The target is 4-oxalocrotonate tautomerase from Breoghania sp.

Target sequence: MPLLDVAIASDKIALPCNRIAKILTELTAQHLHKDPMRTAVTIRRIATQDWFIGAAALSQEQGSFSLRIAVSEGTNSPDEMAAYIDAVFAAMNTLAGPVHEVSYVIVEEVPFKQWGFGGLTQFARSAGRAA

Starting nanobody binder, numbered sequentially along the chain: QVQLVESGGRLVQTGGSLRLSCAASGDTSRIKSMGWFRQAPGKEREFVAAILWDVNLTYYADSVAGRFTISRDNAKNTVALQMNSLKPEDTAIYYCAALARTPGGTYEYYWGQGTQVTVSS

Backbone model:
Amino acid sequence: MPLLDVAIASDKIALPCNRIAKILTELTAQHLHKDPMRTAVTIRRIATQDWFIGAAALSQEQGSFSLRIAVSEGTNSPDEMAAYIDAVFAAMNTLAGPVHEVSYVIVEEVPFKQWGFGGLTQFARSAGRAA
Amino acid sequence: QVQLVESGGRLVQTGGSLRLSCAASGDTSRIKSMGWFRQAPGKEREFVAAILWDVNLTYYADSVAGRFTISRDNAKNTVALQMNSLKPEDTAIYYCAALARTPGGTYEYYWGQGTQVTVSS
Repeated sequence: MPLLDVAIASDKIALPCNRIAKILTELTAQHLHKDPMRTAVTIRRIATQDWFIGAAALSQEQGSFSLRIAVSEGTNSPDEMAAYIDAVFAAMNTLAGPVHEVSYVIVEEVPFKQWGFGGLTQFARSAGRAA
Repeated sequence: QVQLVESGGRLVQTGGSLRLSCAASGDTSRIKSMGWFRQAPGKEREFVAAILWDVNLTYYADSVAGRFTISRDNAKNTVALQMNSLKPEDTAIYYCAALARTPGGTYEYYWGQGTQVTVSS
């Protein structure tokens, strides 16, 4: 059910995107308890020269990333989200690292009526369970 | 605060096998991943294999996939690299690395001193 949008800038990435997506899917399942079969991941590679922190472009020795993950509102605790943010930073630092400390993970809680998959809102899917 | 000690590097013949070991000590509760890098003469240090603690997943560089196996012993904070079907191109200094959260809350890499692996024809 979650949607992950990932941007990565690093000259040190050792693994192909499909393996990175697998790792992020496993972290999302482990820390946020989301179904891997419903987890979608998109990955964009960005040149380090086009990624800026403090108005300075990244160096060839240090990369960065950003992750935006959408989840349904009220389905994860603040502690789960904090653990997830930490785990993703550590994993990306290992896979794409070293990475700049100013690499963001954003957990977006989306109301059930405002998103979905397969053409149905999460609200419509939850209402159907009672039938 | 994290100290890494590698062992097991030596001279072996092409087609042979070796097992490297790395023991972590110090603030080991903060370790998030451990792995192996290598550096051949005149080349940059390159990734070989890693284990991510949270999901206990292993990853390998394409050049070693299927020949090398990384494993860990959580009770001892030790990782091992089993290297099979060795080739002369595997000749390098092998470094153990750990990624850990510092007391100040940032992440840093910690490195061992390296162990020499030489694969002769």

All structures and binding outcomes here are computed predictions, with no measurements behind them.

Problem: Binder R101, in CDR3, forms a salt bridge with target D86. Is R101K predicted to leave binding better or worse than in the starting design?

Solution: Neither; predicted binding is about equal, so the starting design remains the current lead. Lysine keeps the bridge to target D86, suggesting that either positive side chain serves here.

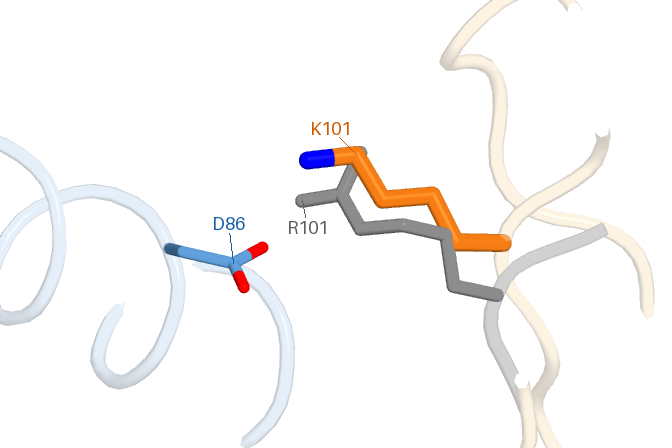
R101K is shown beside target D86, with the old side chain gray, the new one orange and the target blue. Each close-up shows one of several predicted models, with close polar atoms joined by dashes; a bond that most other predictions lack is treated as absent in the text.

Problem: Binder L52, in CDR2, rests against target I23, A91 and T94. How should the L52T mutant rank against the current lead?

Solution: Level with it in predicted binding, so L52 stays. The shorter threonine makes no lasting target contact, and binder S33 lets go of target T94. However, binder F47 gains contact with target L15 and T94, and binder L57 with target L27, which may offset the losses.

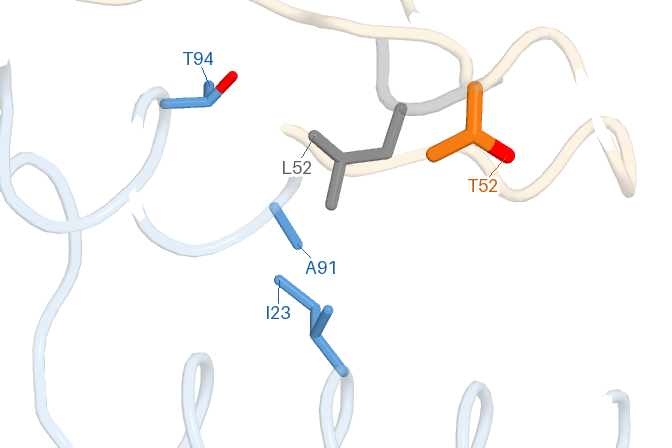
L52T is shown with target I23, A91 and T94.

Problem: Binder V55 in CDR2 touches target E26, L27 and Q30. In CDR3, L99 touches target A90 and N93, while Y107 hydrogen-bonds to target D86 and lies against its F89 and A90. Would V55A/L99R/Y107F be preferred over the current lead?

Solution: No, the lead is predicted to bind far better and is kept. The mutant cannot be placed reliably on the target. Trimming one nonpolar contact, putting a charge into another and removing a hydroxyl could all contribute, but their effects cannot be separated.

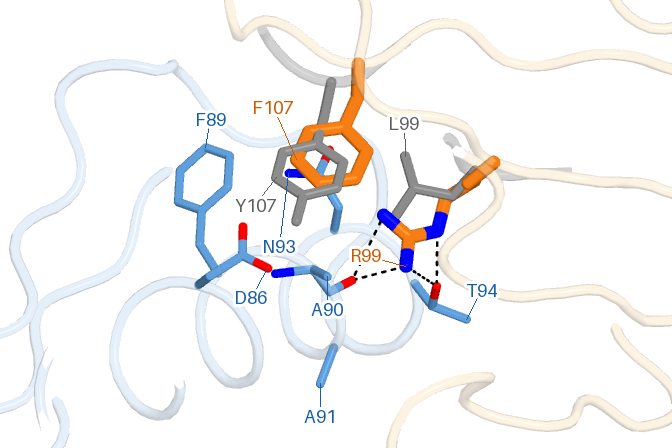
Y107F and L99R are shown with target D86, F89, A90, A91, N93 and T94.

Problem: Binder D54, in CDR2, hydrogen-bonds to target H31 and makes a backbone hydrogen bond to target Q30. Is the D54S mutant predicted to bind more strongly?

Solution: Yes, it is predicted to bind far more strongly and becomes the current lead. Serine keeps only the bond to target H31. Binder V55, L57 and F47 gain contact with target H31, L27 and T94, respectively, although CDR1 loses contacts with target A90 and T94. A small, neutral residue probably sits more easily than a carboxylate beside this partly nonpolar surface.

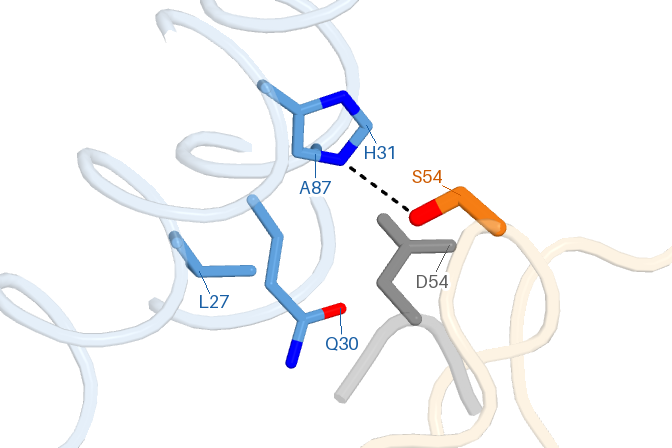
D54S is shown with target L27, Q30, H31 and A87.

Problem: Binder S33 in CDR1 now only grazes target T94, and binder T106 in CDR3 touches target E101. Assume S33L/T106R is introduced. Is binding predicted to drop?

Solution: No, it is predicted to rise, and both substitutions join the current lead. Leucine settles against target T94, while arginine keeps the contact with target E101 and adds a salt bridge. Binder Y59 also replaces binder Y109 as a hydrogen-bond partner of target T94. Fuller packing, charge pairing or both could explain the gain.

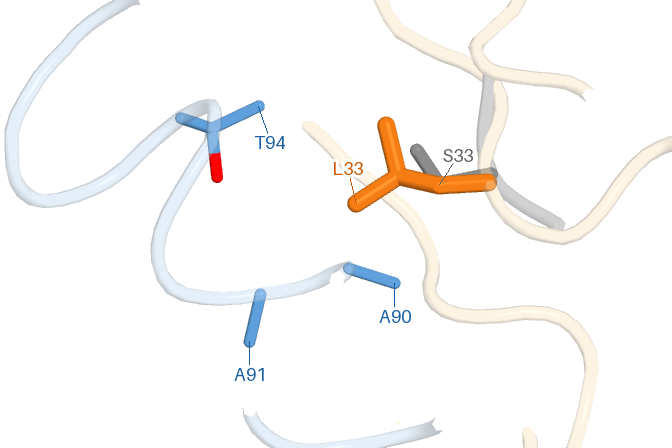
S33L is shown with target A90, A91 and T94.

Problem: Binder K32 in CDR1 forms a salt bridge with target D86. In CDR3, P103 has no stable partner, and Y107 bonds to target D86 while touching its F89 and A90. Does K32R/P103R/Y107F make predicted binding better or worse?

Solution: Neither; the prediction is about equal, and the current lead stands. Binder R32 bridges to and rests against target D86, and binder R103 finds no steady partner. Phenylalanine keeps the ring contacts but loses the hydrogen bond. That bond may be dispensable, or another substitution may compensate for it.

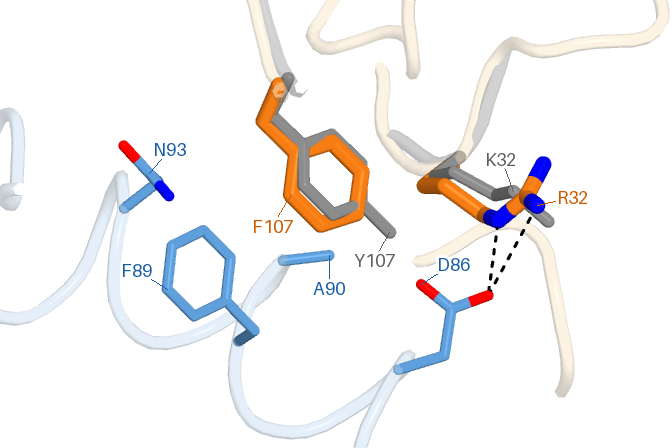
Y107F and K32R are shown with target D86, F89, A90 and N93.

Problem: Binder L57 in CDR2 lies against target E26 and L27. In CDR3, Y107 engages target D86, F89 and A90, and Y109 touches target N93 and hydrogen-bonds to its backbone. Where should L57T/Y107S/Y109L rank against the current lead?

Solution: Far below it in predicted binding, so it is dropped. Threonine touches target L27 and bonds to its Q30; serine touches target F89 and makes a backbone hydrogen bond with its E101; leucine only brushes target N93 and P98. Despite some new contacts elsewhere, binder E44 loses its bridge to target K12, and binder S54 its bond to target H31. Removing two aromatic rings and a leucine together probably sacrifices too much packing.

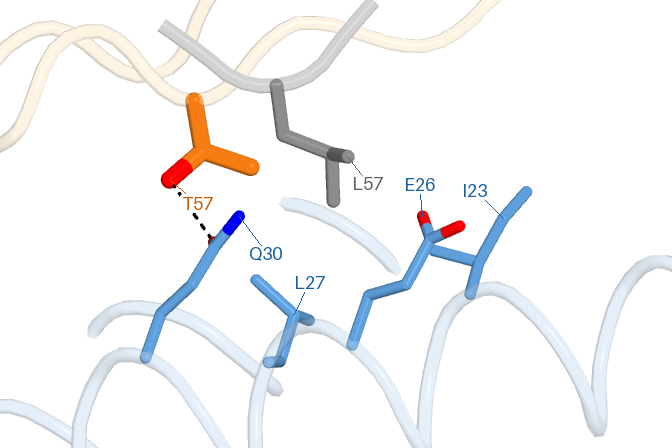
L57T is shown with target I23, E26, L27 and Q30.

Problem: Binder P103, in CDR3, makes no consistent contact with the target. Would P103R alone be preferred over the current lead?

Solution: No; neither is predicted to bind better, and proline stays. Arginine also finds no lasting partner, so this position probably lies outside the working interface.

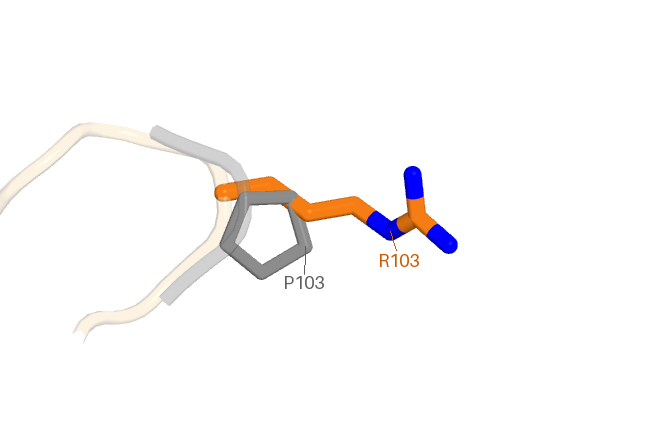
P103R is shown with no target residue near enough to draw.

Problem: Binder K32 pairs with target D86, binder L52 skims target L27, A87, A90 and A91, and binder S54 bonds to target H31. Is K32F/L52W/S54L predicted to bind more strongly?

Solution: No, it is predicted to bind far more weakly and is set aside. No dependable bound arrangement emerges. The substitutions remove the side chains behind a salt bridge and a hydrogen bond, and tryptophan may crowd the target's helices; any of these could be responsible.

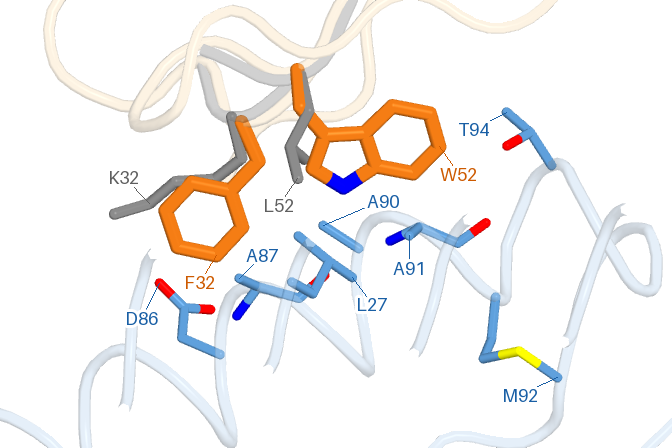
L52W and K32F are laid onto the earlier design's pose, beside target L27, D86, A87, A90, A91, M92 and T94.

Problem: Binder R101 still bridges to target D86. Assume R101K is introduced into the current lead. Is binding predicted to drop?

Solution: No, it is predicted to stay level, and arginine is retained. Lysine preserves the bridge, and binder Y107 adds a hydrogen bond to the backbone of target D86. The two positive residues appear interchangeable in this background too.

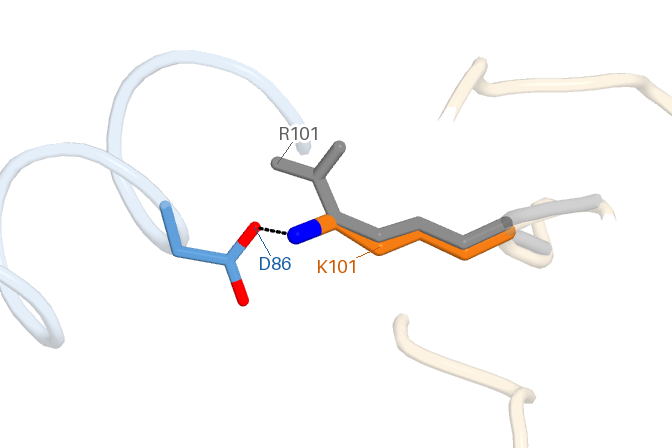
R101K is shown with target D86.

Problem: Binder L33 touches target T94, and binder V55 touches target Q30 and H31. Binder Y59, in CDR2, meets target I23 and L95 and hydrogen-bonds to its T94. Does L33M/V55S/Y59F leave predicted binding better or worse?

Solution: Predicted binding is worse, so the current lead stays. Methionine spreads over target A90, A91 and T94, and phenylalanine over target I23, A91, T94 and L95. Yet the tyrosine's hydrogen bond is gone, and serine scarcely reaches target L27 and Q30. Either loss, or both, may outweigh the broader packing.

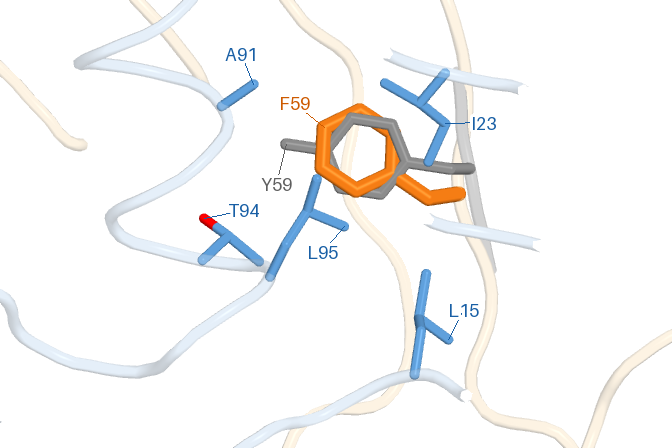
Y59F is shown with target L15, I23, A91, T94 and L95.

Problem: Binder L57 sits against E26 and L27 on a target helix. How should L57E rank against the current lead?

Solution: Far below it in predicted binding, so leucine stays. Glutamate brings a negative charge close to target E26, and the hydrogen bond to target T94 passes from binder Y59 to binder Y109. Repulsion, together with the loss of leucine's packing, is the likely cause.

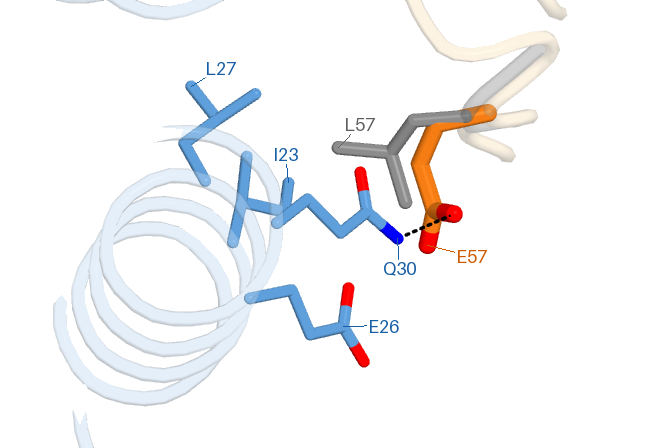
L57E is shown with target I23, E26, L27 and Q30.

Problem: Binder Y107 offers its hydroxyl to target D86 and lies against target F89 and A90. Would Y107K be preferred over the current lead?

Solution: No, the lead is expected to bind far better and is kept. The mutant's placement is too uncertain to assign contacts. Although lysine could in principle pair with target D86, it lacks a broad nonpolar face. A need for the ring would also fit the combined mutants, where the one with phenylalanine holds level and the one with serine falls sharply.

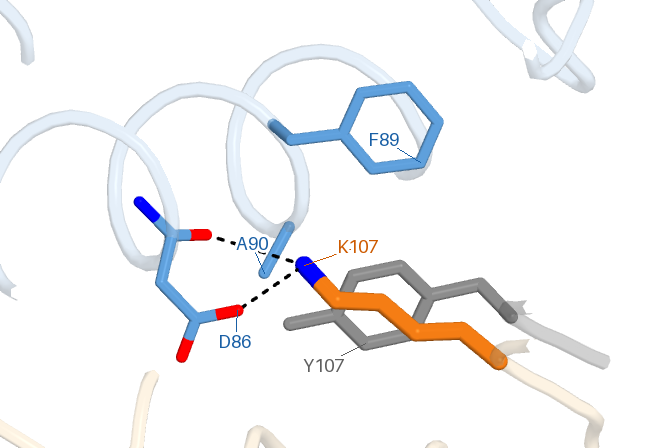
Y107K is shown with target D86, F89 and A90.

Problem: Binder R106 leans on target E101 and forms a salt bridge with it. Is the R106K mutant predicted to bind more strongly?

Solution: No, predicted binding is comparable, and arginine stays. Lysine reproduces both interactions, presumably because it also carries a positive charge on a long, flexible chain.

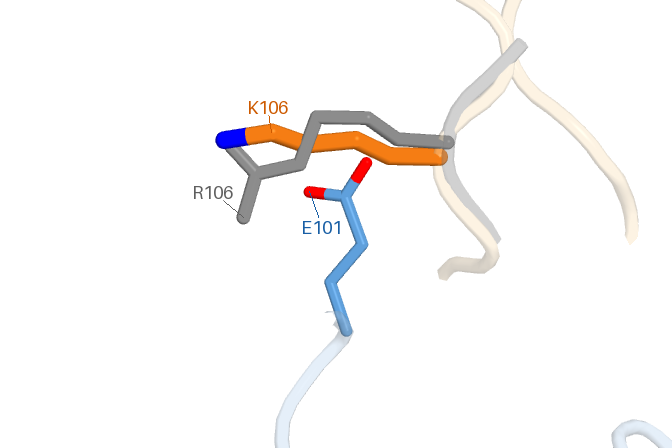
R106K is shown with target E101.

Problem: Binder K32 bridges to target D86. In CDR3, A100 has no regular target contact, and Y109 touches target N93 and bonds to its backbone. Assume K32R/A100V/Y109W is introduced. Is binding predicted to drop?

Solution: No, it is predicted to rise, and this mutant becomes the current lead. Arginine keeps the bridge and adds packing against target D86. Valine has no steady partner. Tryptophan gives up the hydrogen bond but covers target N93 and T94. Broader contact may explain the gain, though no single substitution can be credited.

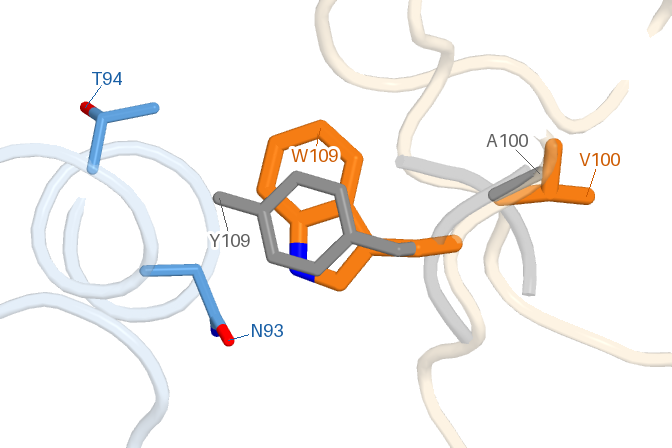
Y109W and A100V are shown with target N93 and T94.

Problem: Binder L57 continues to touch target E26 and L27. Does L57I leave predicted binding better or worse than in the current lead?

Solution: Neither; computed binding is about equal, so leucine remains. Isoleucine keeps both contacts and reaches target Q30, while binder L52 picks up target A91. Set beside L57E, this suggests that nonpolar character matters more here than the branching pattern.

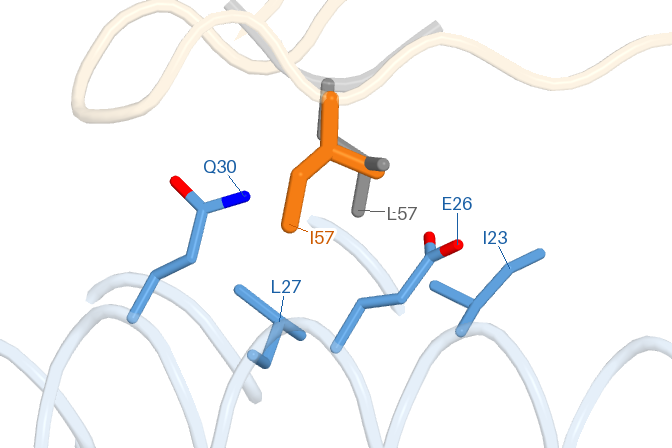
L57I is shown with target I23, E26, L27 and Q30.

Problem: Binder L33 rests on target T94, binder V55 meets target Q30 and H31, and binder R106 now only brushes target E101. How should L33G/V55G/R106L rank against the current lead?

Solution: Far below it in predicted binding, so it is discarded. Binder L106 touches target E101, but binder G33 has no stable contact and binder G55 hardly reaches target Q30. Binder R32 and L52 also lose packing against target D86 and L27, respectively. The glycines may leave gaps and loosen their loops, and the lost positive charge could contribute too.

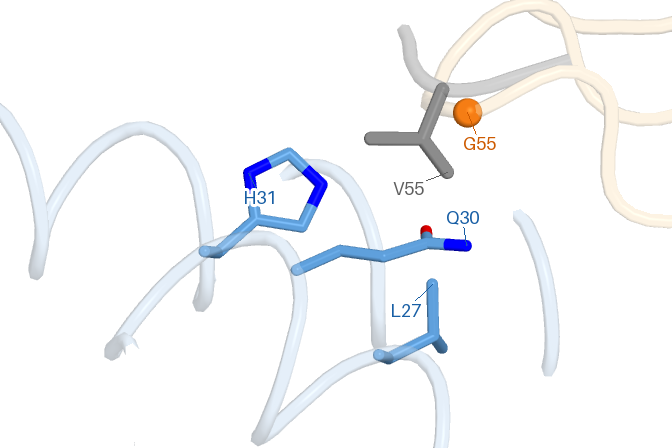
V55G is shown with target L27, Q30 and H31.

The best design overall carries K32R/S33L/D54S/A100V/T106R/Y109W and is predicted to bind far better than the start, with a confidently modelled interface.

Final sequence: QVQLVESGGRLVQTGGSLRLSCAASGDTSRIRLMGWFRQAPGKEREFVAAILWSVNLTYYADSVAGRFTISRDNAKNTVALQMNSLKPEDTAIYYCAALVRTPGGRYEWYWGQGTQVTVSS

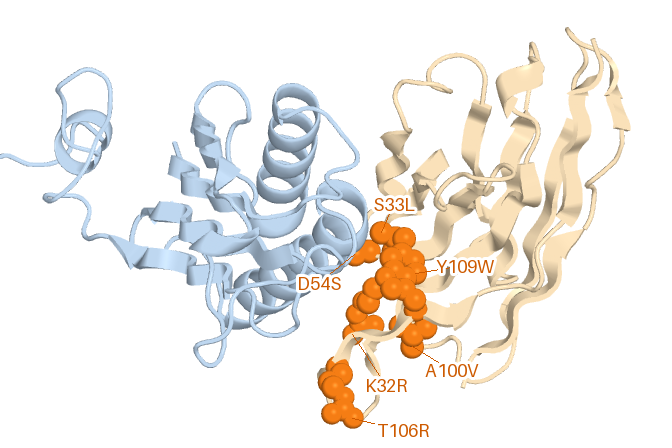
The final complex is shown with the target pale blue, the binder pale orange and the side chains that differ from the start as orange spheres.

The predictions favor a binder that covers the target's helices with nonpolar side chains and meets their acidic residues with positive ones. Along target I23 to H31, that means a small, neutral serine at binder position 54, the clearest single gain, with valine at 55 and leucine or isoleucine at 57. Along target F89 to L95, it means an aromatic ring at binder position 107, supported by binder L33, Y59, L99 and W109, although those four are tested only in combinations.

Arginine or lysine at binder positions 32 and 101 pairs with target D86. Either can reach target E101 from position 106, though that contact is faint in the final design. In the binder's framework, the untested E44 and D62 form salt bridges with target K12 and R19, respectively. Binder position 52 tolerates threonine in the starting design, and 103 tolerates arginine.

The predictions most clearly disfavor a negative charge at binder position 57 and lysine in place of the ring at 107. Less directly, they warn against shrinking several packing residues at once, or loading positions 32, 52 and 54 together with bulky nonpolar groups.